# Substitutions in a nanobody directed at Cas2

A tryptophan on a helix of the target sits at the center of this binding site, between charged helical residues on one side and a β-strand and acidic loop on the other. The target is the CRISPR-associated endoribonuclease Cas2 from Gammaproteobacteria, and the binder is a 125-residue nanobody. All structures and outcomes come from comparing computed models of the complex, and none is measured.

Target sequence: MSQYIICYDISCAKRLRKAAKILQGVAIRVQKSVYLLVASERELKKCWQQLVSIVSDSEDLLTCYCVPAHSPLQMFGANVLQEGLFWSGLVEPIKANNMA

Starting nanobody: QVQLQESGGGLVQPGGSLRLSCAASGLIFDISRVGWFRQAPGKEREFVAMISYNGRRIDYADSVKGRFTISRDNGKNTVYLQMDSLKPEDTAVYYCAAAMTVTRDARNPNAYDSWGQGTQVTVSS

Here is the predicted structure of the unmutated complex.
Amino acid sequence: MSQYIICYDISCAKRLRKAAKILQGVAIRVQKSVYLLVASERELKKCWQQLVSIVSDSEDLLTCYCVPAHSPLQMFGANVLQEGLFWSGLVEPIKANNMA
Amino acid sequence: QVQLQESGGGLVQPGGSLRLSCAASGLIFDISRVGWFRQAPGKEREFVAMISYNGRRIDYADSVKGRFTISRDNGKNTVYLQMDSLKPEDTAVYYCAAAMTVTRDARNPNAYDSWGQGTQVTVSS
Repeated sequence: MSQYIICYDISCAKRLRKAAKILQGVAIRVQKSVYLLVASERELKKCWQQLVSIVSDSEDLLTCYCVPAHSPLQMFGANVLQEGLFWSGLVEPIKANNMA
Repeated sequence: QVQLQESGGGLVQPGGSLRLSCAASGLIFDISRVGWFRQAPGKEREFVAMISYNGRRIDYADSVKGRFTISRDNGKNTVYLQMDSLKPEDTAVYYCAAAMTVTRDARNPNAYDSWGQGTQVTVSS
């Protein structure tokens, strides 16, 4: 199993909904249009082929990054990886309002 | 992540032909876009050609259109650059590069995550 970040910028609402539906079935949404996929290379290949069948080569951006296990993660703002998700190497967000 | 190795460079006379190969490891290669770039001494690396992971999208720099042909064989994890009608201006180190990306900006070297070591092509009489 490896970790992948899949992100996209899709300009068509129909294509955007289809891409989100594919990813919601297999991956964890980290933020808008950004997903964490924990999968084998075979599973990644299947997911990637579904996504590229939907996106427009001329209008859209679709990118996948391989993330080493235990990579540090730094977050600001709302806690997007709360509840039931554990990723080794995660750090807490800096919260200015939480100084009490 | 992906290890890339170019081969097929050499010395050729003007008007001659060479076929470059870019070999890669792993299943990830056959879902990656591949580009060819070149760099002459004292110049910046410039775009030559690009092929999408499935071969459906191909792009060429204007300076090589009609003379160079990019292709891929995902069964062999290899991308080829057939270079015909070579000119002295084509003399450079040729690099292959790869990324898992669908993008309009495939000509930008910064859009590629992995690079080979390069192969020298020299066109001289």

Numbering is sequential along each chain and follows no antibody scheme. In the starting model, the binder's CDR1 lies along the helix, touching target Glu41, Leu44, Lys45 and Trp48, while CDR2 reaches target Val52. In CDR3, Met100 and Val102 form main-chain hydrogen bonds with target Cys64 and Leu62, and Arg104 meets the acidic loop. Every substitution is in the binder, and each mutant is built from and compared with the baseline, the best design up to that point.

## CDR3 and the target strand

Modeling suggests that, with T101I and A106P in CDR3, the binder gains affinity. Thr101 only grazes target Trp48, Leu61, Leu62 and Thr63, whereas Ile101 settles against Leu61. Isoleucine keeps the β-branching that suits a strand and offers a nonpolar surface to the leucine. Position 106 makes no lasting contact before or after, although proline may stiffen the loop. The two effects cannot be separated, and both substitutions enter the baseline.

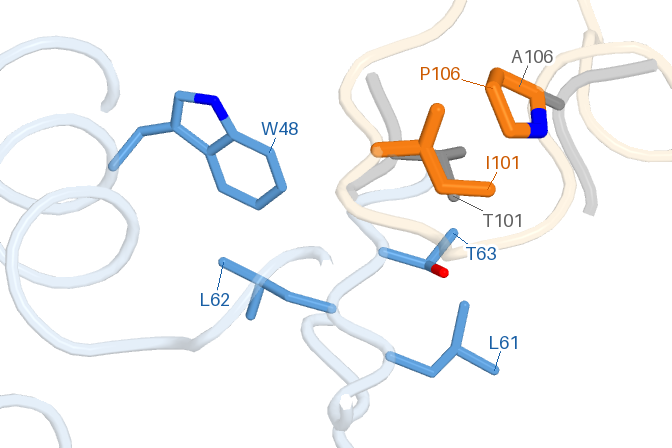
T101I and A106P near target Trp48, Leu61, Leu62 and Thr63, with old side chains in gray, new ones in orange and target residues in blue. The close-ups each come from a single predicted structure, whose polar contacts are dashed; the discussion ignores those that don't recur across predictions.

Checked in silico, L27Y in CDR1 with M100I and R104S in CDR3 looks like a major downgrade. In the baseline, Leu27 touches target Glu41, Met100 lies against Leu44, Trp48 and Cys64, and Arg104 contacts Ser58 and hydrogen-bonds to the Glu59 backbone. The mutant cannot be placed reliably. Isoleucine may lack methionine's flexible reach, and serine is probably too short to stand in for arginine.

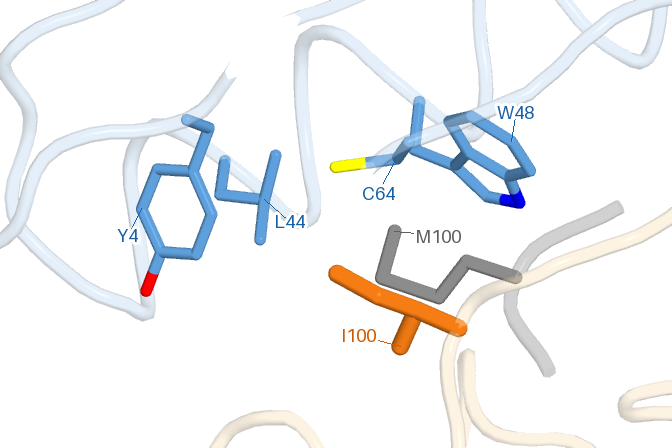
M100I beside target Tyr4, Leu44, Trp48 and Cys64.

Grafting L27N in CDR1 and T103D and D113E in CDR3 onto the baseline greatly loosens its predicted grip. Leu27 rests against target Glu41, Thr103 skims Asp57, Asp60 and Leu61, and Asp113 skims Cys64 and Tyr65. No dependable binding mode emerges for the mutant. Asp103 would bring a negative charge close to the target's aspartates, a plausible but untested source of repulsion.

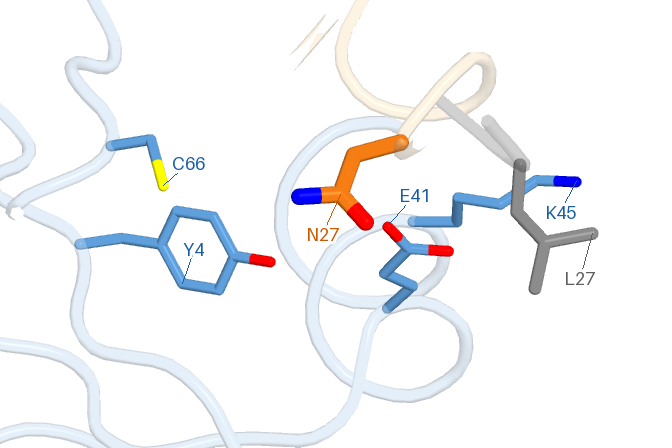
L27N, laid onto the baseline pose, with target Tyr4, Glu41, Lys45 and Cys66.

R107S and D113N, both in CDR3, leave the nanobody about as good a binder by prediction. Position 107 stays clear of the target, and Asn113 keeps the faint contact with target Tyr65 while losing that with Cys64. These peripheral charges appear dispensable as a pair. The baseline is unchanged.

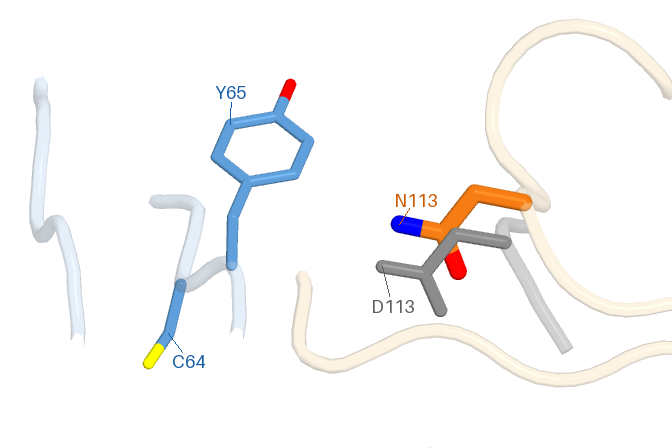
D113N next to target Cys64 and Tyr65.

## Between the helix and the strand

The computed effect of I31L in CDR1, Y53F in CDR2 and V102W in CDR3 is a steep fall in affinity. Baseline Ile31 contacts target Lys45, Trp48 and Gln49, with a backbone hydrogen bond to Trp48, and Tyr53 touches Val52. Val102 fits among target Val52, Val55, Asp57 and Leu62. The mutant's position is uncertain. Tryptophan is by far the largest change in size and may overfill the valine's niche.

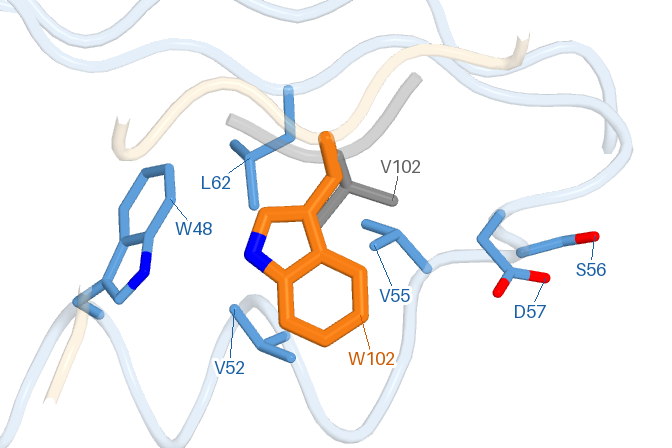
V102W, laid onto the baseline pose, among target Trp48, Val52, Val55, Ser56, Asp57 and Leu62.

Modeling suggests that, with R57K in CDR2 and M100N and V102Y in CDR3, the binder loses much of its affinity. Binder Arg57 forms a salt bridge with target Asp57 in the baseline, and Met100 and Val102 pair with the target strand. No trustworthy complex is obtained. Lysine preserves the charge, but asparagine would put a polar amide against target Leu44 and Trp48, and tyrosine may crowd the space around Leu62.

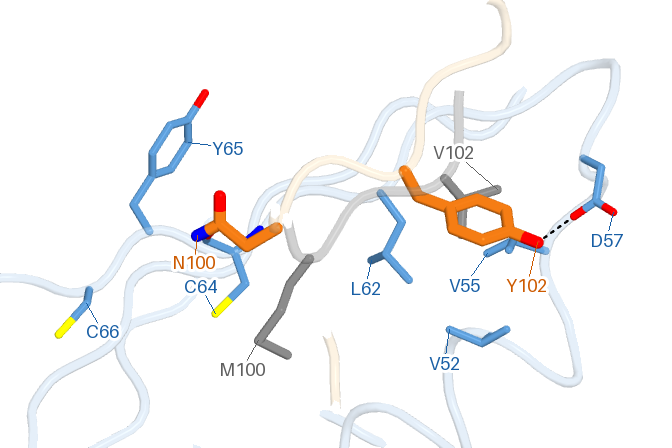
V102Y and M100N with target Val52, Val55, Asp57, Leu62, Cys64, Tyr65 and Cys66.

In silico, N54D in CDR2 with D105G and D113T in CDR3 looks like a severe downgrade. Neither Asn54 nor Asp105 engages the target, and Asp113 only brushes target Cys64 and Tyr65, yet the mutant has no well-defined placement. The contacts do not explain this result, though glycine could make CDR3 too flexible.

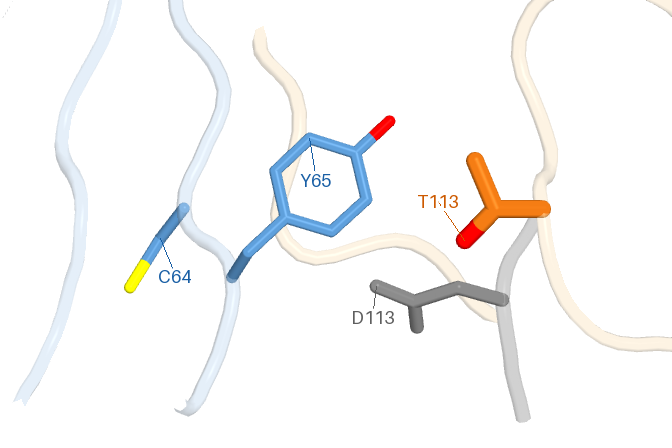
D113T near target Cys64 and Tyr65.

## CDR1 and the margins of the interface

Adding S32T and R33Q in CDR1 and D105N in CDR3 to the baseline greatly improves its predicted grip. None of these positions holds a contact with the target in either model. Elsewhere, Ile101 gains target Thr63, while Ile31 loses its backbone hydrogen bond to Trp48 and Met100 loses Leu44. These shifts do not account for so large a gain, which may instead reflect a change in loop shape. All three substitutions are carried forward.

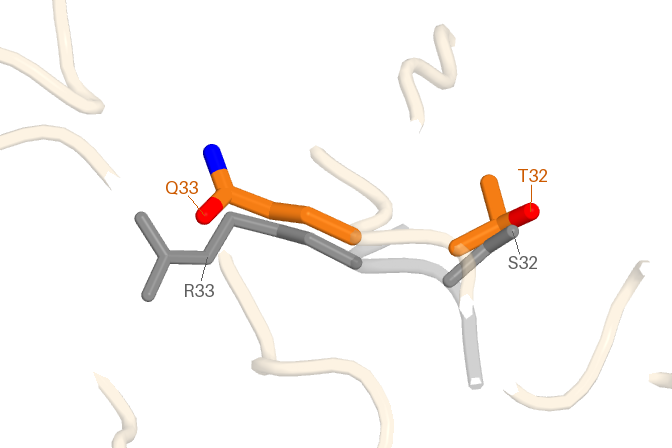
R33Q and S32T, with no target residue close enough to be drawn.

L27M and I28K in CDR1, with R57Q in CDR2, leave the nanobody a far weaker binder in the model. Baseline Leu27 and Ile28 both lean on target Glu41, and binder Arg57 holds target Asp57 through a salt bridge and a hydrogen bond to its backbone. The mutant is not docked with any certainty. Lys28 could in principle pair with Glu41, but it gives up a branched nonpolar surface, and neutral Gln57 cannot form a salt bridge.

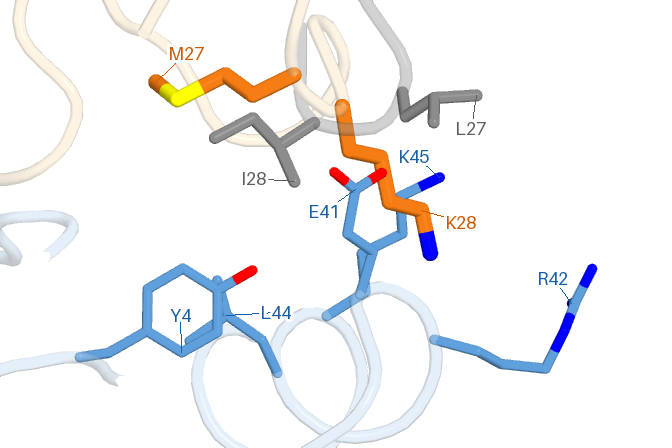
I28K and L27M, laid onto the baseline pose, with target Tyr4, Glu41, Arg42, Leu44 and Lys45.

The predicted effect of I101K and D113W in CDR3 is much lower affinity. Lys101 keeps target Thr63 but loses Leu61, while Trp113 turns a faint contact with Tyr65 into a firm one. Binder Ile28, Ile31 and Met100 pick up target Tyr4, Cys64 and Cys66, respectively, but Ile31 leaves Lys45 and Val102 leaves Val55. The binder appears to shift, and its new contacts evidently do not compensate.

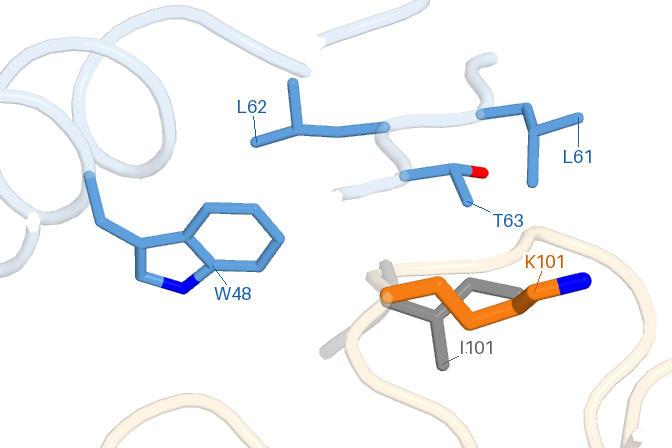
I101K beside target Trp48, Leu61, Leu62 and Thr63.

Modeling suggests that, with Y53G in CDR2 and R107S and D113N in CDR3, the binder gains affinity. Gly53 gives up the tyrosine's contact with target Val52, position 107 remains out of contact, and position 113 still just reaches Tyr65. Ile101 also loses target Thr63. The CDR3 pair was neutral on an earlier baseline, which points to Y53G, although the background has since changed. The contacts offer no explanation, but removing the ring may relieve crowding. All three substitutions join the baseline.

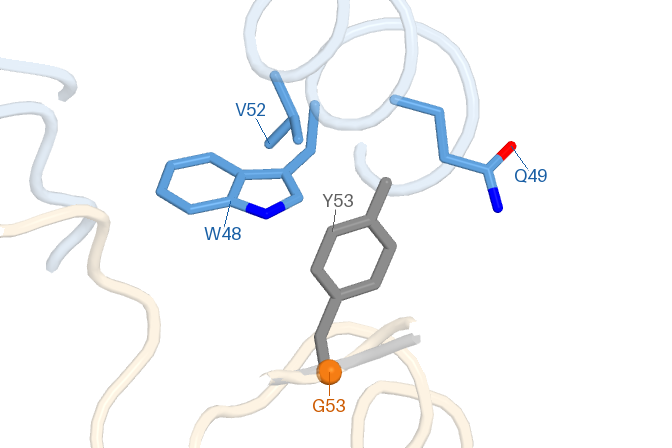
Y53G near target Trp48, Gln49 and Val52.

Checked computationally, I58T in CDR2 with N105Y and N108S in CDR3 looks about even. None of the old or new side chains engages the target, which is consistent with their tolerating changes in size and polarity. The substitutions are not retained.

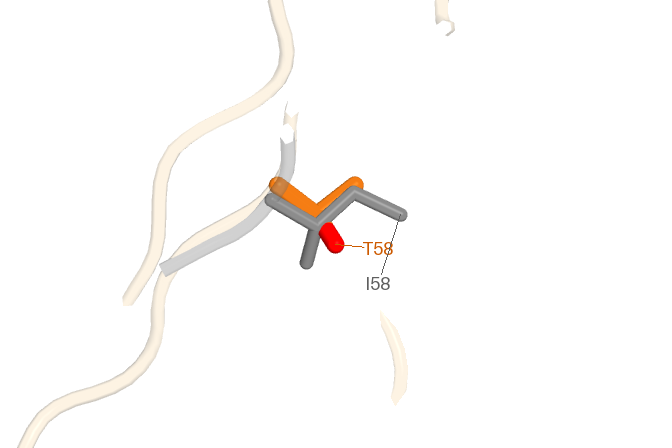
I58T, with no target residue near enough to be drawn.

## Val102 and the acidic loop

Introducing D30L and I31V in CDR1 and V102I in CDR3 sharply loosens the predicted grip. In the baseline, Asp30 forms a salt bridge with target Lys45, Ile31 covers Lys45 and Trp48, and Val102 contacts Val55, Asp57 and Leu62. The model settles on no reliable arrangement for the mutant. Leucine cannot pair with the lysine's charge, valine offers the tryptophan less surface, and Ile102 needs more room.

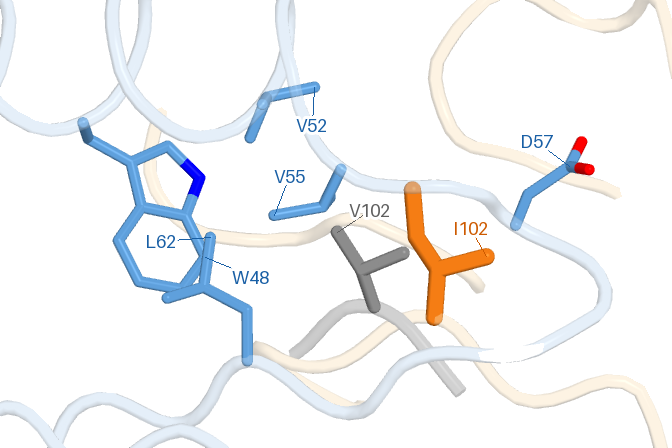
V102I among target Trp48, Val52, Val55, Asp57 and Leu62.

I31D in CDR1, R57F in CDR2 and V102F in CDR3 leave a much weaker binder by prediction, again without a credible placement. Aspartate would set a charge where Ile31 meets target Trp48. Phe57 cannot reproduce the arginine's hydrogen bond to the backbone of target Asp57, and Phe102 is probably too bulky for the space beside Leu62.

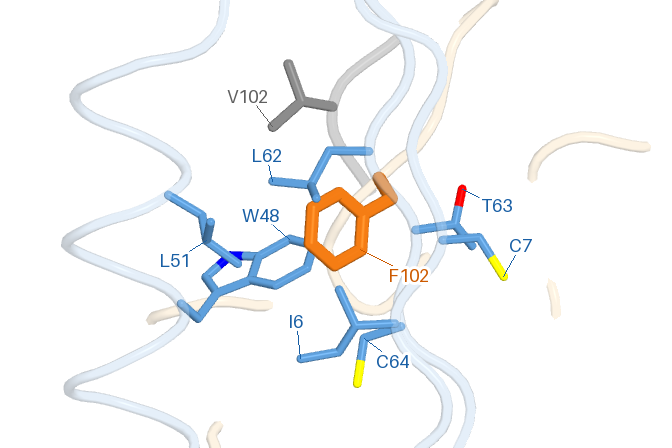
V102F, laid onto the baseline pose, with target Ile6, Cys7, Trp48, Leu51, Leu62, Thr63 and Cys64.

The modeled effect of R57N in CDR2 and V102I in CDR3 is a large drop in affinity. The shorter Asn57 only grazes target Asp57 and loses the hydrogen bond to its backbone. Ile102 keeps the valine's contacts, including the main-chain bond to target Leu62, and adds Val52. The visible loss is at position 57, but a cost from the extra methylene at 102 cannot be excluded.

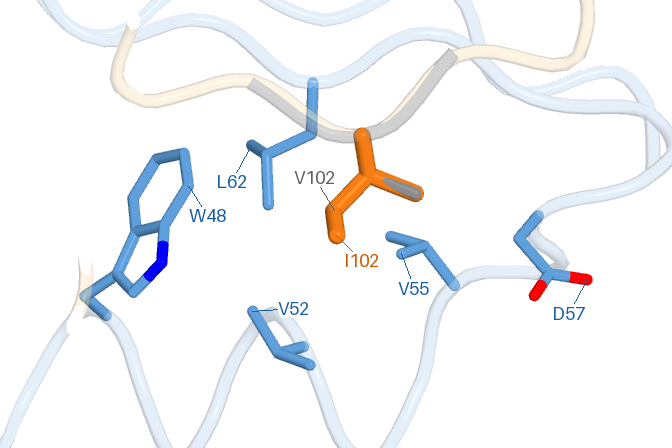
V102I with target Trp48, Val52, Val55, Asp57 and Leu62.

Modeling suggests that, with R57G in CDR2 and T103Y and R104L in CDR3, the binder loses affinity heavily. Baseline Arg57 holds target Asp57, Thr103 lightly touches Asp57, Asp60 and Leu61, and Arg104 rests on Ser58. The mutant's binding mode is unresolved. Removing both arginines probably weakens attraction to the acidic loop, and tyrosine adds bulk beside it.

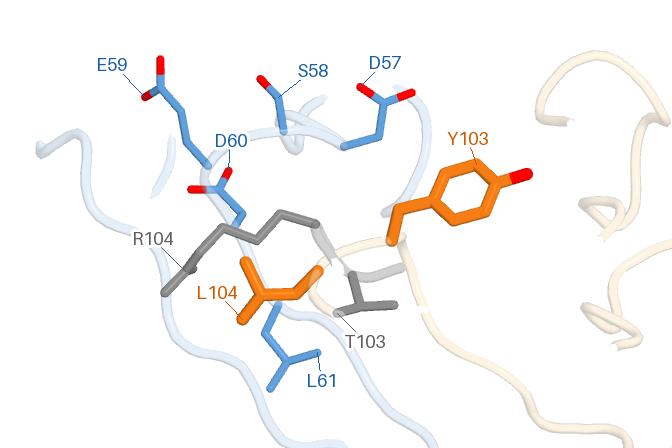
R104L and T103Y along target Asp57, Ser58, Glu59, Asp60 and Leu61.

In silico, I101Y with V102I in CDR3 looks like a large downgrade. Tyr101 contacts target Thr63 in place of Leu61, and Ile102 again adds Val52 to the valine's contacts. Binder Ile31 gains target Gln49, and Arg104 regains its hydrogen bond to the Glu59 backbone. Losing Leu61, as Lys101 also does, may outweigh these additions. However, V102I scores poorly here even with Arg57 present, so either substitution could be responsible.

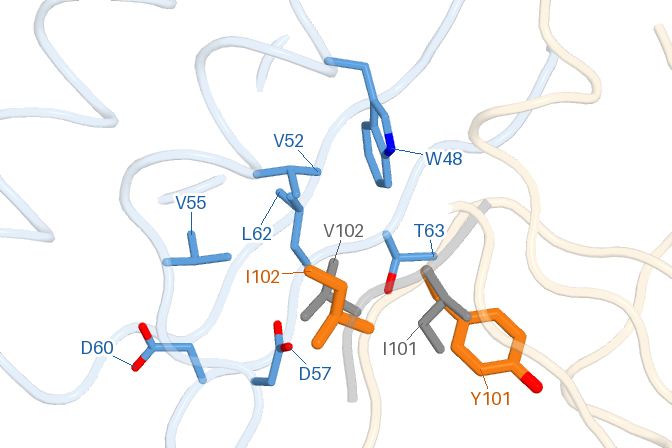
V102I and I101Y with target Trp48, Val52, Val55, Asp57, Asp60, Leu62 and Thr63.

## The assembled interface

The best design carries S32T, R33Q, Y53G, T101I, D105N, A106P, R107S and D113N. It is predicted to bind far better than the starting nanobody, and its interface is modeled with confidence.

Final nanobody: QVQLQESGGGLVQPGGSLRLSCAASGLIFDITQVGWFRQAPGKEREFVAMISGNGRRIDYADSVKGRFTISRDNGKNTVYLQMDSLKPEDTAVYYCAAAMIVTRNPSNPNAYNSWGQGTQVTVSS

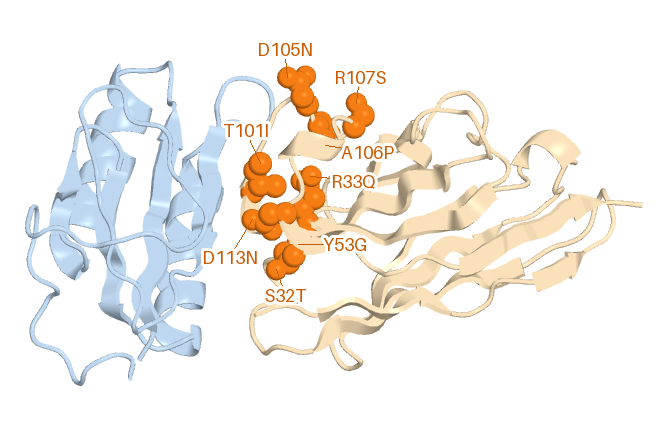
The final complex, with the target in pale blue, the binder in pale orange and side chains that differ from the start as orange spheres.

The predictions favor a CDR3 that pairs its main chain with target Leu62 and Cys64 and presents nonpolar side chains: flexible Met100 against Trp48, branched Ile101 against Leu61, and small Val102 beside Val55 and Leu62. On the helix, they favor nonpolar Ile28 at target Glu41, Ile31 across Lys45 and Trp48, and acidic Asp30 paired with Lys45. At the acidic loop, they favor long, basic side chains, with binder Arg57 at target Asp57 and Arg104 at Ser58.

They disfavor mutants that enlarge Val102, replace Arg57, Ile31, Leu27 or Met100, or put lysine or tyrosine at 101. Because every mutant combines substitutions, these preferences remain inferences. Added contacts alone do not ensure a better prediction, and most of the retained substitutions lie at loop positions with little or no direct contact with the target.